The target is a ribosomal-protein-alanine N-acetyltransferase from Marinospirillum. The site in question spans several strands bearing glutamates and arginines, flanked by loops rich in aromatic side chains.

Target sequence: MSDSRLRVLNEDDLAPLLELAASDPQAWQETGWLASLQQDEVWGLHAAAGELQAALVLGWGYLEAEVLYVLVAPQFRRQGLAKQLLKQAIFRAQQEKAERLLLEVRASNQAACLLYQHLGFALDGRRKGYYTCQSSPTGREDALLMSLQLQT

Starting design, an 89-residue helical minibinder: QDPEAILELFEKFFEKLKELFLEAAGEDDPKAIRRFFISQWRRARKMIFDGNFDTDFNSPDNQEFLYEFFYDFRKDAVRFLKKLKEKKQ

The two are predicted to dock like this:
Amino acid sequence: MSDSRLRVLNEDDLAPLLELAASDPQAWQETGWLASLQQDEVWGLHAAAGELQAALVLGWGYLEAEVLYVLVAPQFRRQGLAKQLLKQAIFRAQQEKAERLLLEVRASNQAACLLYQHLGFALDGRRKGYYTCQSSPTGREDALLMSLQLQT
Amino acid sequence: QDPEAILELFEKFFEKLKELFLEAAGEDDPKAIRRFFISQWRRARKMIFDGNFDTDFNSPDNQEFLYEFFYDFRKDAVRFLKKLKEKKQ
Repeated sequence: MSDSRLRVLNEDDLAPLLELAASDPQAWQETGWLASLQQDEVWGLHAAAGELQAALVLGWGYLEAEVLYVLVAPQFRRQGLAKQLLKQAIFRAQQEKAERLLLEVRASNQAACLLYQHLGFALDGRRKGYYTCQSSPTGREDALLMSLQLQT
Repeated sequence: QDPEAILELFEKFFEKLKELFLEAAGEDDPKAIRRFFISQWRRARKMIFDGNFDTDFNSPDNQEFLYEFFYDFRKDAVRFLKKLKEKKQ
């Protein structure tokens, strides 16, 4: 039934992005989203009726691109929307001739790690204590640094 | 400290550096220079908002985040400048 539509988001999409982000207690605040809409390439997946179901923030560097954020509304999870957005990000990075696509992910997020590995991302490193983690004794959790090598 | 105020300091710092790079080498590839500095600003924003930047700017956690940030910045800047030089040859 889902006929999801990919499109680039702009500042007019700020309100639906904030609504989508409300499901994530670690989401960026309005100022961060507005800056990203102005400076980054933000992709959205919309239902046929126009509802924003998921978003991805793709940041451009000189030699690489970075997936800065992937967010899927809870009611639409496990339907391959994150994978669709990541495939779009990979395609866009290839179009712009980036040498690699980078991302960071919580070490505990096994589902995301498996998805990224399936898409060809490899582990590059680990950043100690990067994320807040209330269930951790230290209150922090490591980030895994992953990259996808692209043909240049 | 307020995360937005810290981000504004990074914005002003990178904007000034970008102007210097554009003045020194901007005719070679101004789009690449702008993309490089936008990417560094995004990394700073991510560190501040995704990381748990302590209200005490001098905390050990903030110091480690800043050290790693500027270590990576130096490495990226050296690589960027090498690529600009190779493009001219």

All structures and mutation effects were computed by prediction rather than measured. Residues belong to the binder unless assigned to the target.

The first step put arginine in place of Asp61, on helix 3. Following this mutation, the binder was predicted to bind more strongly and became the baseline. The starting design had no reliable placement, whereas this one docked with Arg61 near target Arg140. That pairing of like charges does not explain the gain.

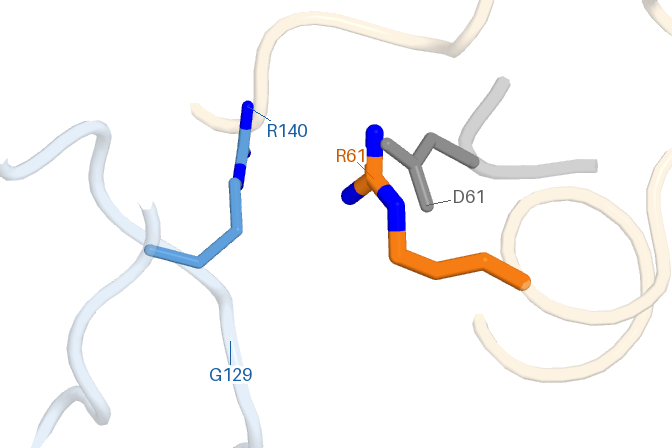
Arginine in place of Asp61, with the old side chain gray, the new one orange, and target Gly129 and Arg140 blue. The close-ups each come from a single predicted structure, whose polar contacts are dashed; the description keeps to bonds found in a majority of the models.

Next came glutamates in place of Ser39 and Arg42, tyrosine in place of Phe65 and leucine in place of Phe80. Predicted binding was sharply down, and the baseline stood. No convincing complex remained. Arg42 had paired with target Asp40, which glutamate would probably repel, but Phe65 and Phe80 had also rested on target Tyr130 and Tyr62, so blame cannot be apportioned.

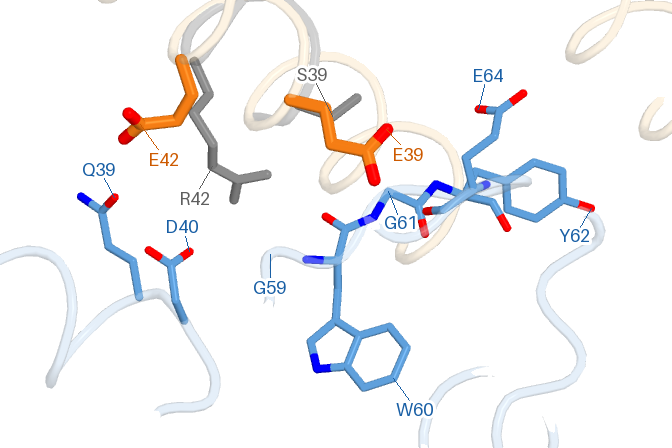
Glutamates in place of Ser39 and Arg42, overlaid on the earlier pose near target Asp40 and Trp60.

For the binder carrying lysine in place of Arg35, histidine in place of Asp50 and glutamates in place of Asp54 and Arg61, modelled association was favored over the baseline, and all four were kept. Lys35 traded a salt bridge to target Glu96 for packing against target Tyr62, while His50 hydrogen-bonded to target Trp28. Target Arg140 gained Glu54 as a partner and lost a positive neighbor, plausibly a better electrostatic match.

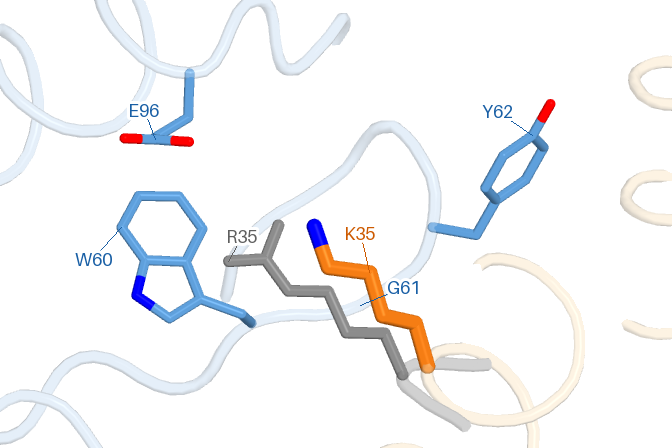
Lysine in place of Arg35, with target Trp60, Gly61, Tyr62 and Glu96.

With threonine in place of Ser39, glutamine in place of Arg42, tyrosine in place of Arg43 and phenylalanine in place of Lys83, the binder was predicted to bind far more weakly and was dropped. It could no longer be placed reliably. The three basic residues had formed salt bridges with target Asp40, Glu64, Glu66 and Glu99, suggesting that this acidic surface needs positive partners.

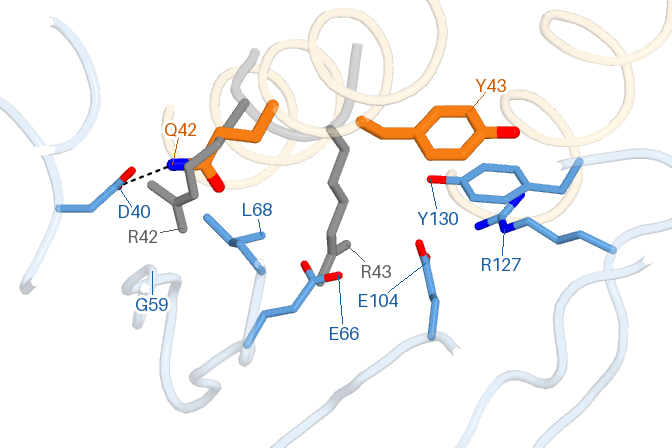
Glutamine in place of Arg42 and tyrosine in place of Arg43, with target Asp40, Glu66 and Glu104.

The prediction for leucine in place of Ala25 and valine in place of Ile48 was that binding went up, and both were carried forward. Neither position, on helices 1 and 2, made steady target contact, so the effect was presumably indirect. Arg42 gained a salt bridge to target Glu66 and His50 moved its packing from target Trp28 to Tyr130 and Tyr131, although Glu54 lost its bridge.

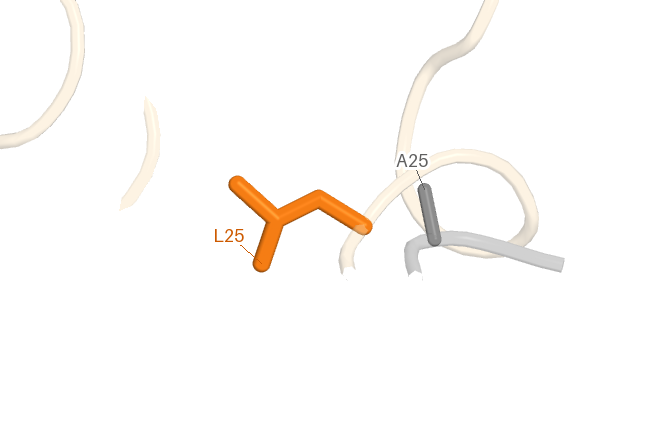
Leucine in place of Ala25, with no target residue close enough to draw.

With aspartate in place of Glu68, on helix 3, computed association was on par with the baseline, which stayed. The shorter acid packed against target Arg127, which glutamate had only grazed, to no evident benefit.

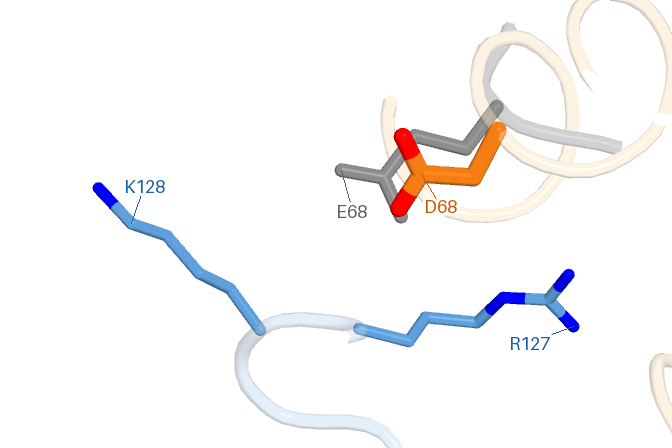
Aspartate in place of Glu68, with target Arg127 and Lys128.

Given threonine in place of Lys35, the binder was expected to bind about as strongly as before, and lysine remained. Threonine kept contact with target Gly61 but not Tyr62, whose backbone picked up a possibly compensating hydrogen bond from binder Arg79.

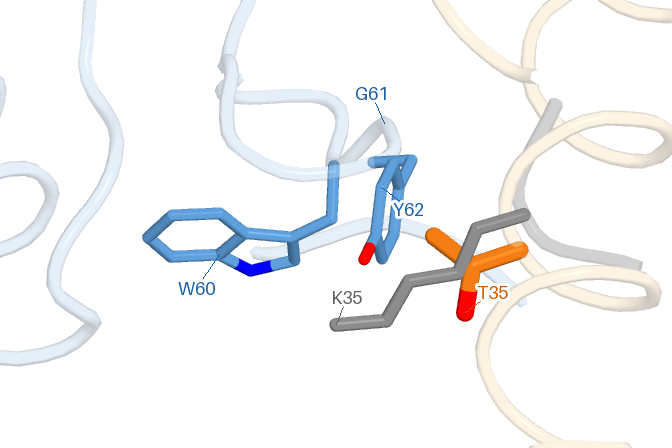
Threonine in place of Lys35, with target Trp60, Gly61 and Tyr62.

For lysine in place of Phe65 and arginine in place of Lys83, predicted binding was down, and neither was kept. Phe65 had lain against target Gly129, Tyr130 and Arg140, whereas lysine brought a like charge to that arginine. Arg83 preserved the bridge to target Glu99 but not the packing against target Tyr62 and Leu63, and the binder shifted.

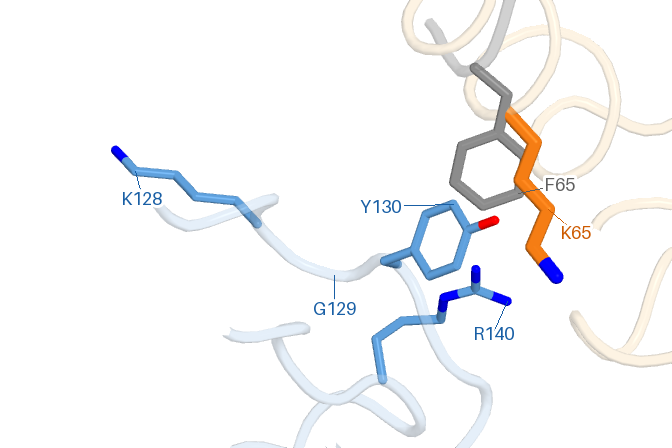
Lysine in place of Phe65, with target Gly129, Tyr130 and Arg140.

For the binder carrying phenylalanine in place of Lys35, methionine in place of Lys46 and tryptophan in place of Leu84, modelled association was disfavored, and the baseline held. The new aromatics merely reproduced existing contacts. Met46 reached target Trp28 but could not replace lysine's salt bridges to target Glu66 and Glu104, the likeliest cost.

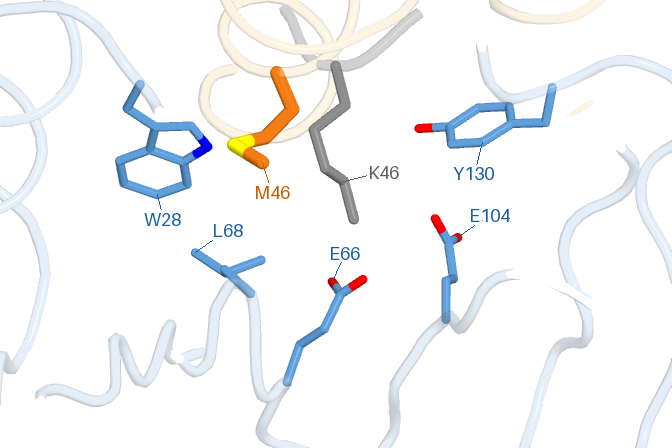
Methionine in place of Lys46, with target Trp28, Glu66 and Glu104.

With lysine in place of Phe65 on its own, the binder was predicted to bind more weakly and was set aside. Aromatic packing again gave way to a positive charge near target Arg140. On this baseline, that mutation alone was enough to hurt.

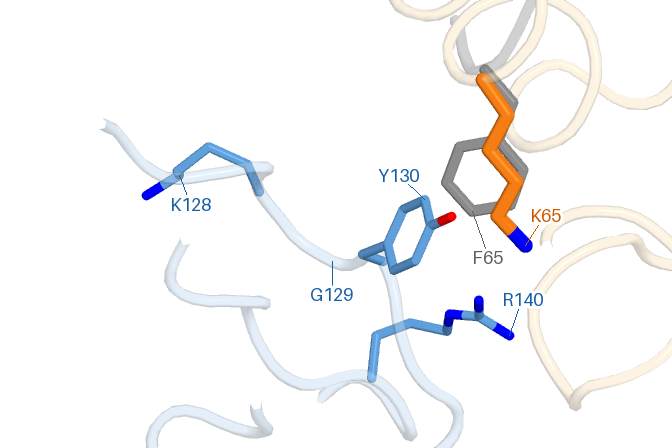
Lysine in place of Phe65, beside target Lys128, Gly129, Tyr130 and Arg140.

Another step combined alanine in place of Ser39, tyrosine in place of Asn52 and histidine in place of Phe65. Computed binding was up, making this the baseline. Ala39 only brushed the target and His65 made no steady contact, but Tyr52, at a previously idle loop position, lay against target Arg127, Gly129 and Tyr130. It seems to have inherited Phe65's role. Phe49 also gained contact with target Trp28.

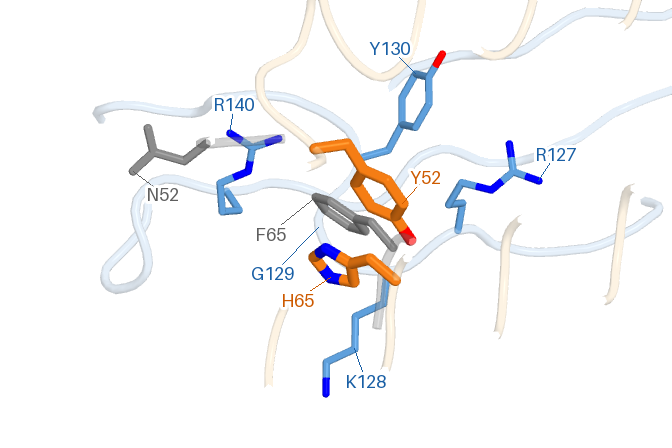
Tyrosine in place of Asn52 and histidine in place of Phe65, with the old binder overlaid on the new pose near target Arg127, Gly129 and Tyr130.

With leucine in place of Asp29, lysine in place of Arg43 and valines in place of His50 and Tyr52, predicted association was less favorable, and none was retained. Leu29 made no steady contact, and Lys43 lacked arginine's bridges to target Glu64 and Glu66. Val50 lost a backbone hydrogen bond to target Arg140, while Val52, probably too short, reached only target Tyr130.

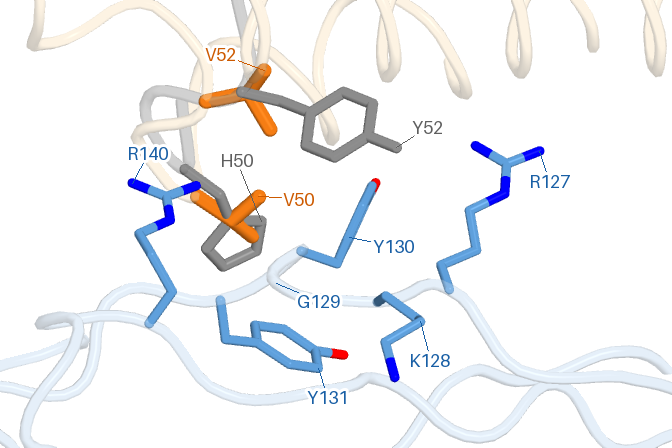
Valines in place of His50 and Tyr52, with target Arg127, Tyr130, Tyr131 and Arg140.

Following a step that put lysine in place of His65, the binder was predicted to bind more strongly and became the baseline. Neither residue steadily touched the target, and Arg43 lost its bridge to target Glu66, so the contacts leave the gain unexplained. Lysine had hurt here earlier, perhaps because it then removed a well-packed ring.

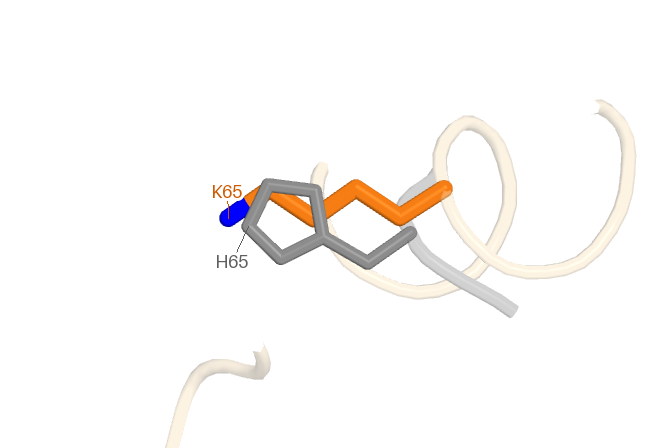
Lysine in place of His65, with no target residue close enough to draw.

For lysine in place of Arg34, on helix 2, predicted binding was flat, and arginine stayed. The charge was conserved, and neither side chain engaged the target.

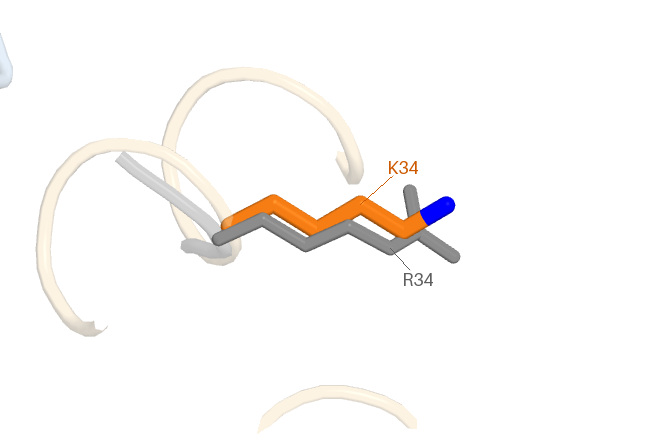
Lysine in place of Arg34, with no target residue in range.

For the binder carrying alanine in place of Gly51, modelled association was disfavored, so glycine remained. This loop position lost its backbone hydrogen bond to target Arg140, and neighboring Tyr52 came away from target Arg127 and Gly129. The loop may need a conformation that glycine adopts more easily.

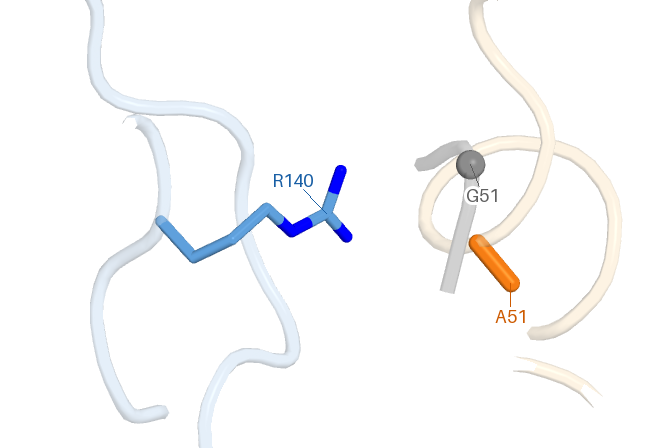
Alanine in place of Gly51, with target Arg140.

With alanine in place of Ile38 and leucine in place of Met47, both on helix 2, the binder was expected to bind more weakly and was discarded. Ala38 lost a glancing contact with target Trp60, and branched Leu47 met target Tyr130 where flexible methionine had met target Arg127. Either mutation could be responsible.

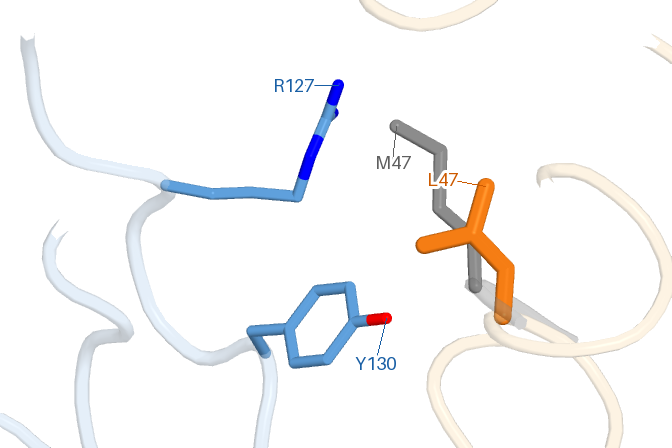
Leucine in place of Met47, with target Arg127 and Tyr130.

Glutamine in place of Lys18 and serine in place of Ala77 left computed binding flat and the baseline unchanged. Both positions, on helices 1 and 3, lay outside the interface.

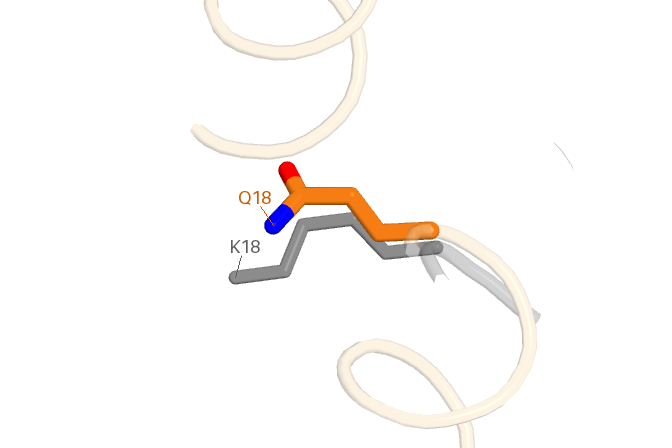
Glutamine in place of Lys18, with no target residue in range.

With methionine in place of Ala32 and glutamine in place of Arg42, predicted association was strongly disfavored, and the pair was dropped. Met32 touched target Tyr62 as alanine had. Gln42 hydrogen-bonded to target Asp40 but lost arginine's hold on target Gly59, the Trp60 backbone and Glu66, which makes it the likelier cause.

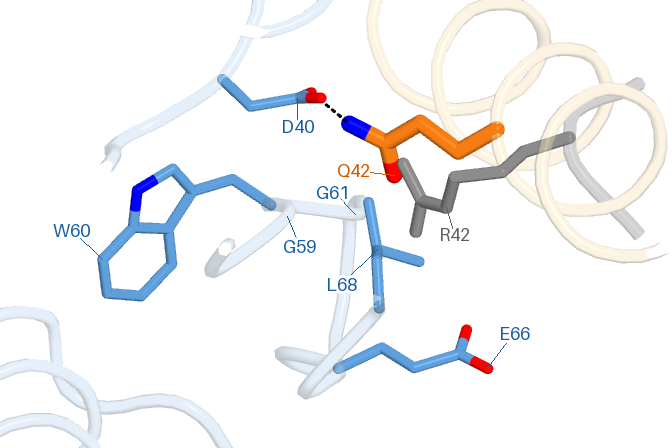
Glutamine in place of Arg42, with target Asp40, Gly59, Trp60 and Glu66.

The best design overall emerged when lysine replaced His65. It had a confidently modelled interface and far better predicted binding than the start.

Final sequence: QDPEAILELFEKFFEKLKELFLEALGEDDPKAIRKFFIAQWRRARKMVFHGYFETDFNSPENQEKLYEFFYDFRKDAVRFLKKLKEKKQ

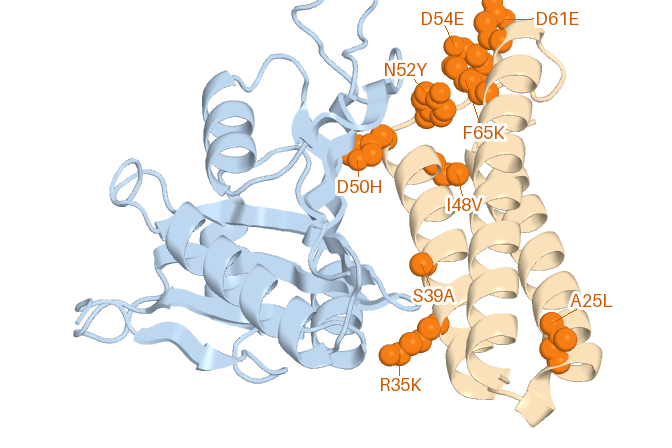
The final complex, with the target pale blue, the binder pale orange and side chains that differ from the start as orange spheres.

Against this target, the predictions favor long basic side chains facing the acids: Arg42 for target Glu66, Lys46 for target Glu66 and Glu104, and Arg79 and Lys83 for target Glu99. Asp72 supplies the reverse pairing with target Arg127, while Ala32, Lys35, Phe80 and Lys83 pack around target Tyr62.

They also favor rings around the end of helix 2, with Phe49 against target Trp28 and His50 and Tyr52 against the target's Tyr130 loop, supported by flexible Met47 and a glycine at 51. With Tyr52 present, position 65 needed no ring. They argue against stripping aromatic cover from that target loop, enlarging Gly51, or neutralizing the basic face. Every variant lacking Arg42 fared far worse, although it was never mutated alone.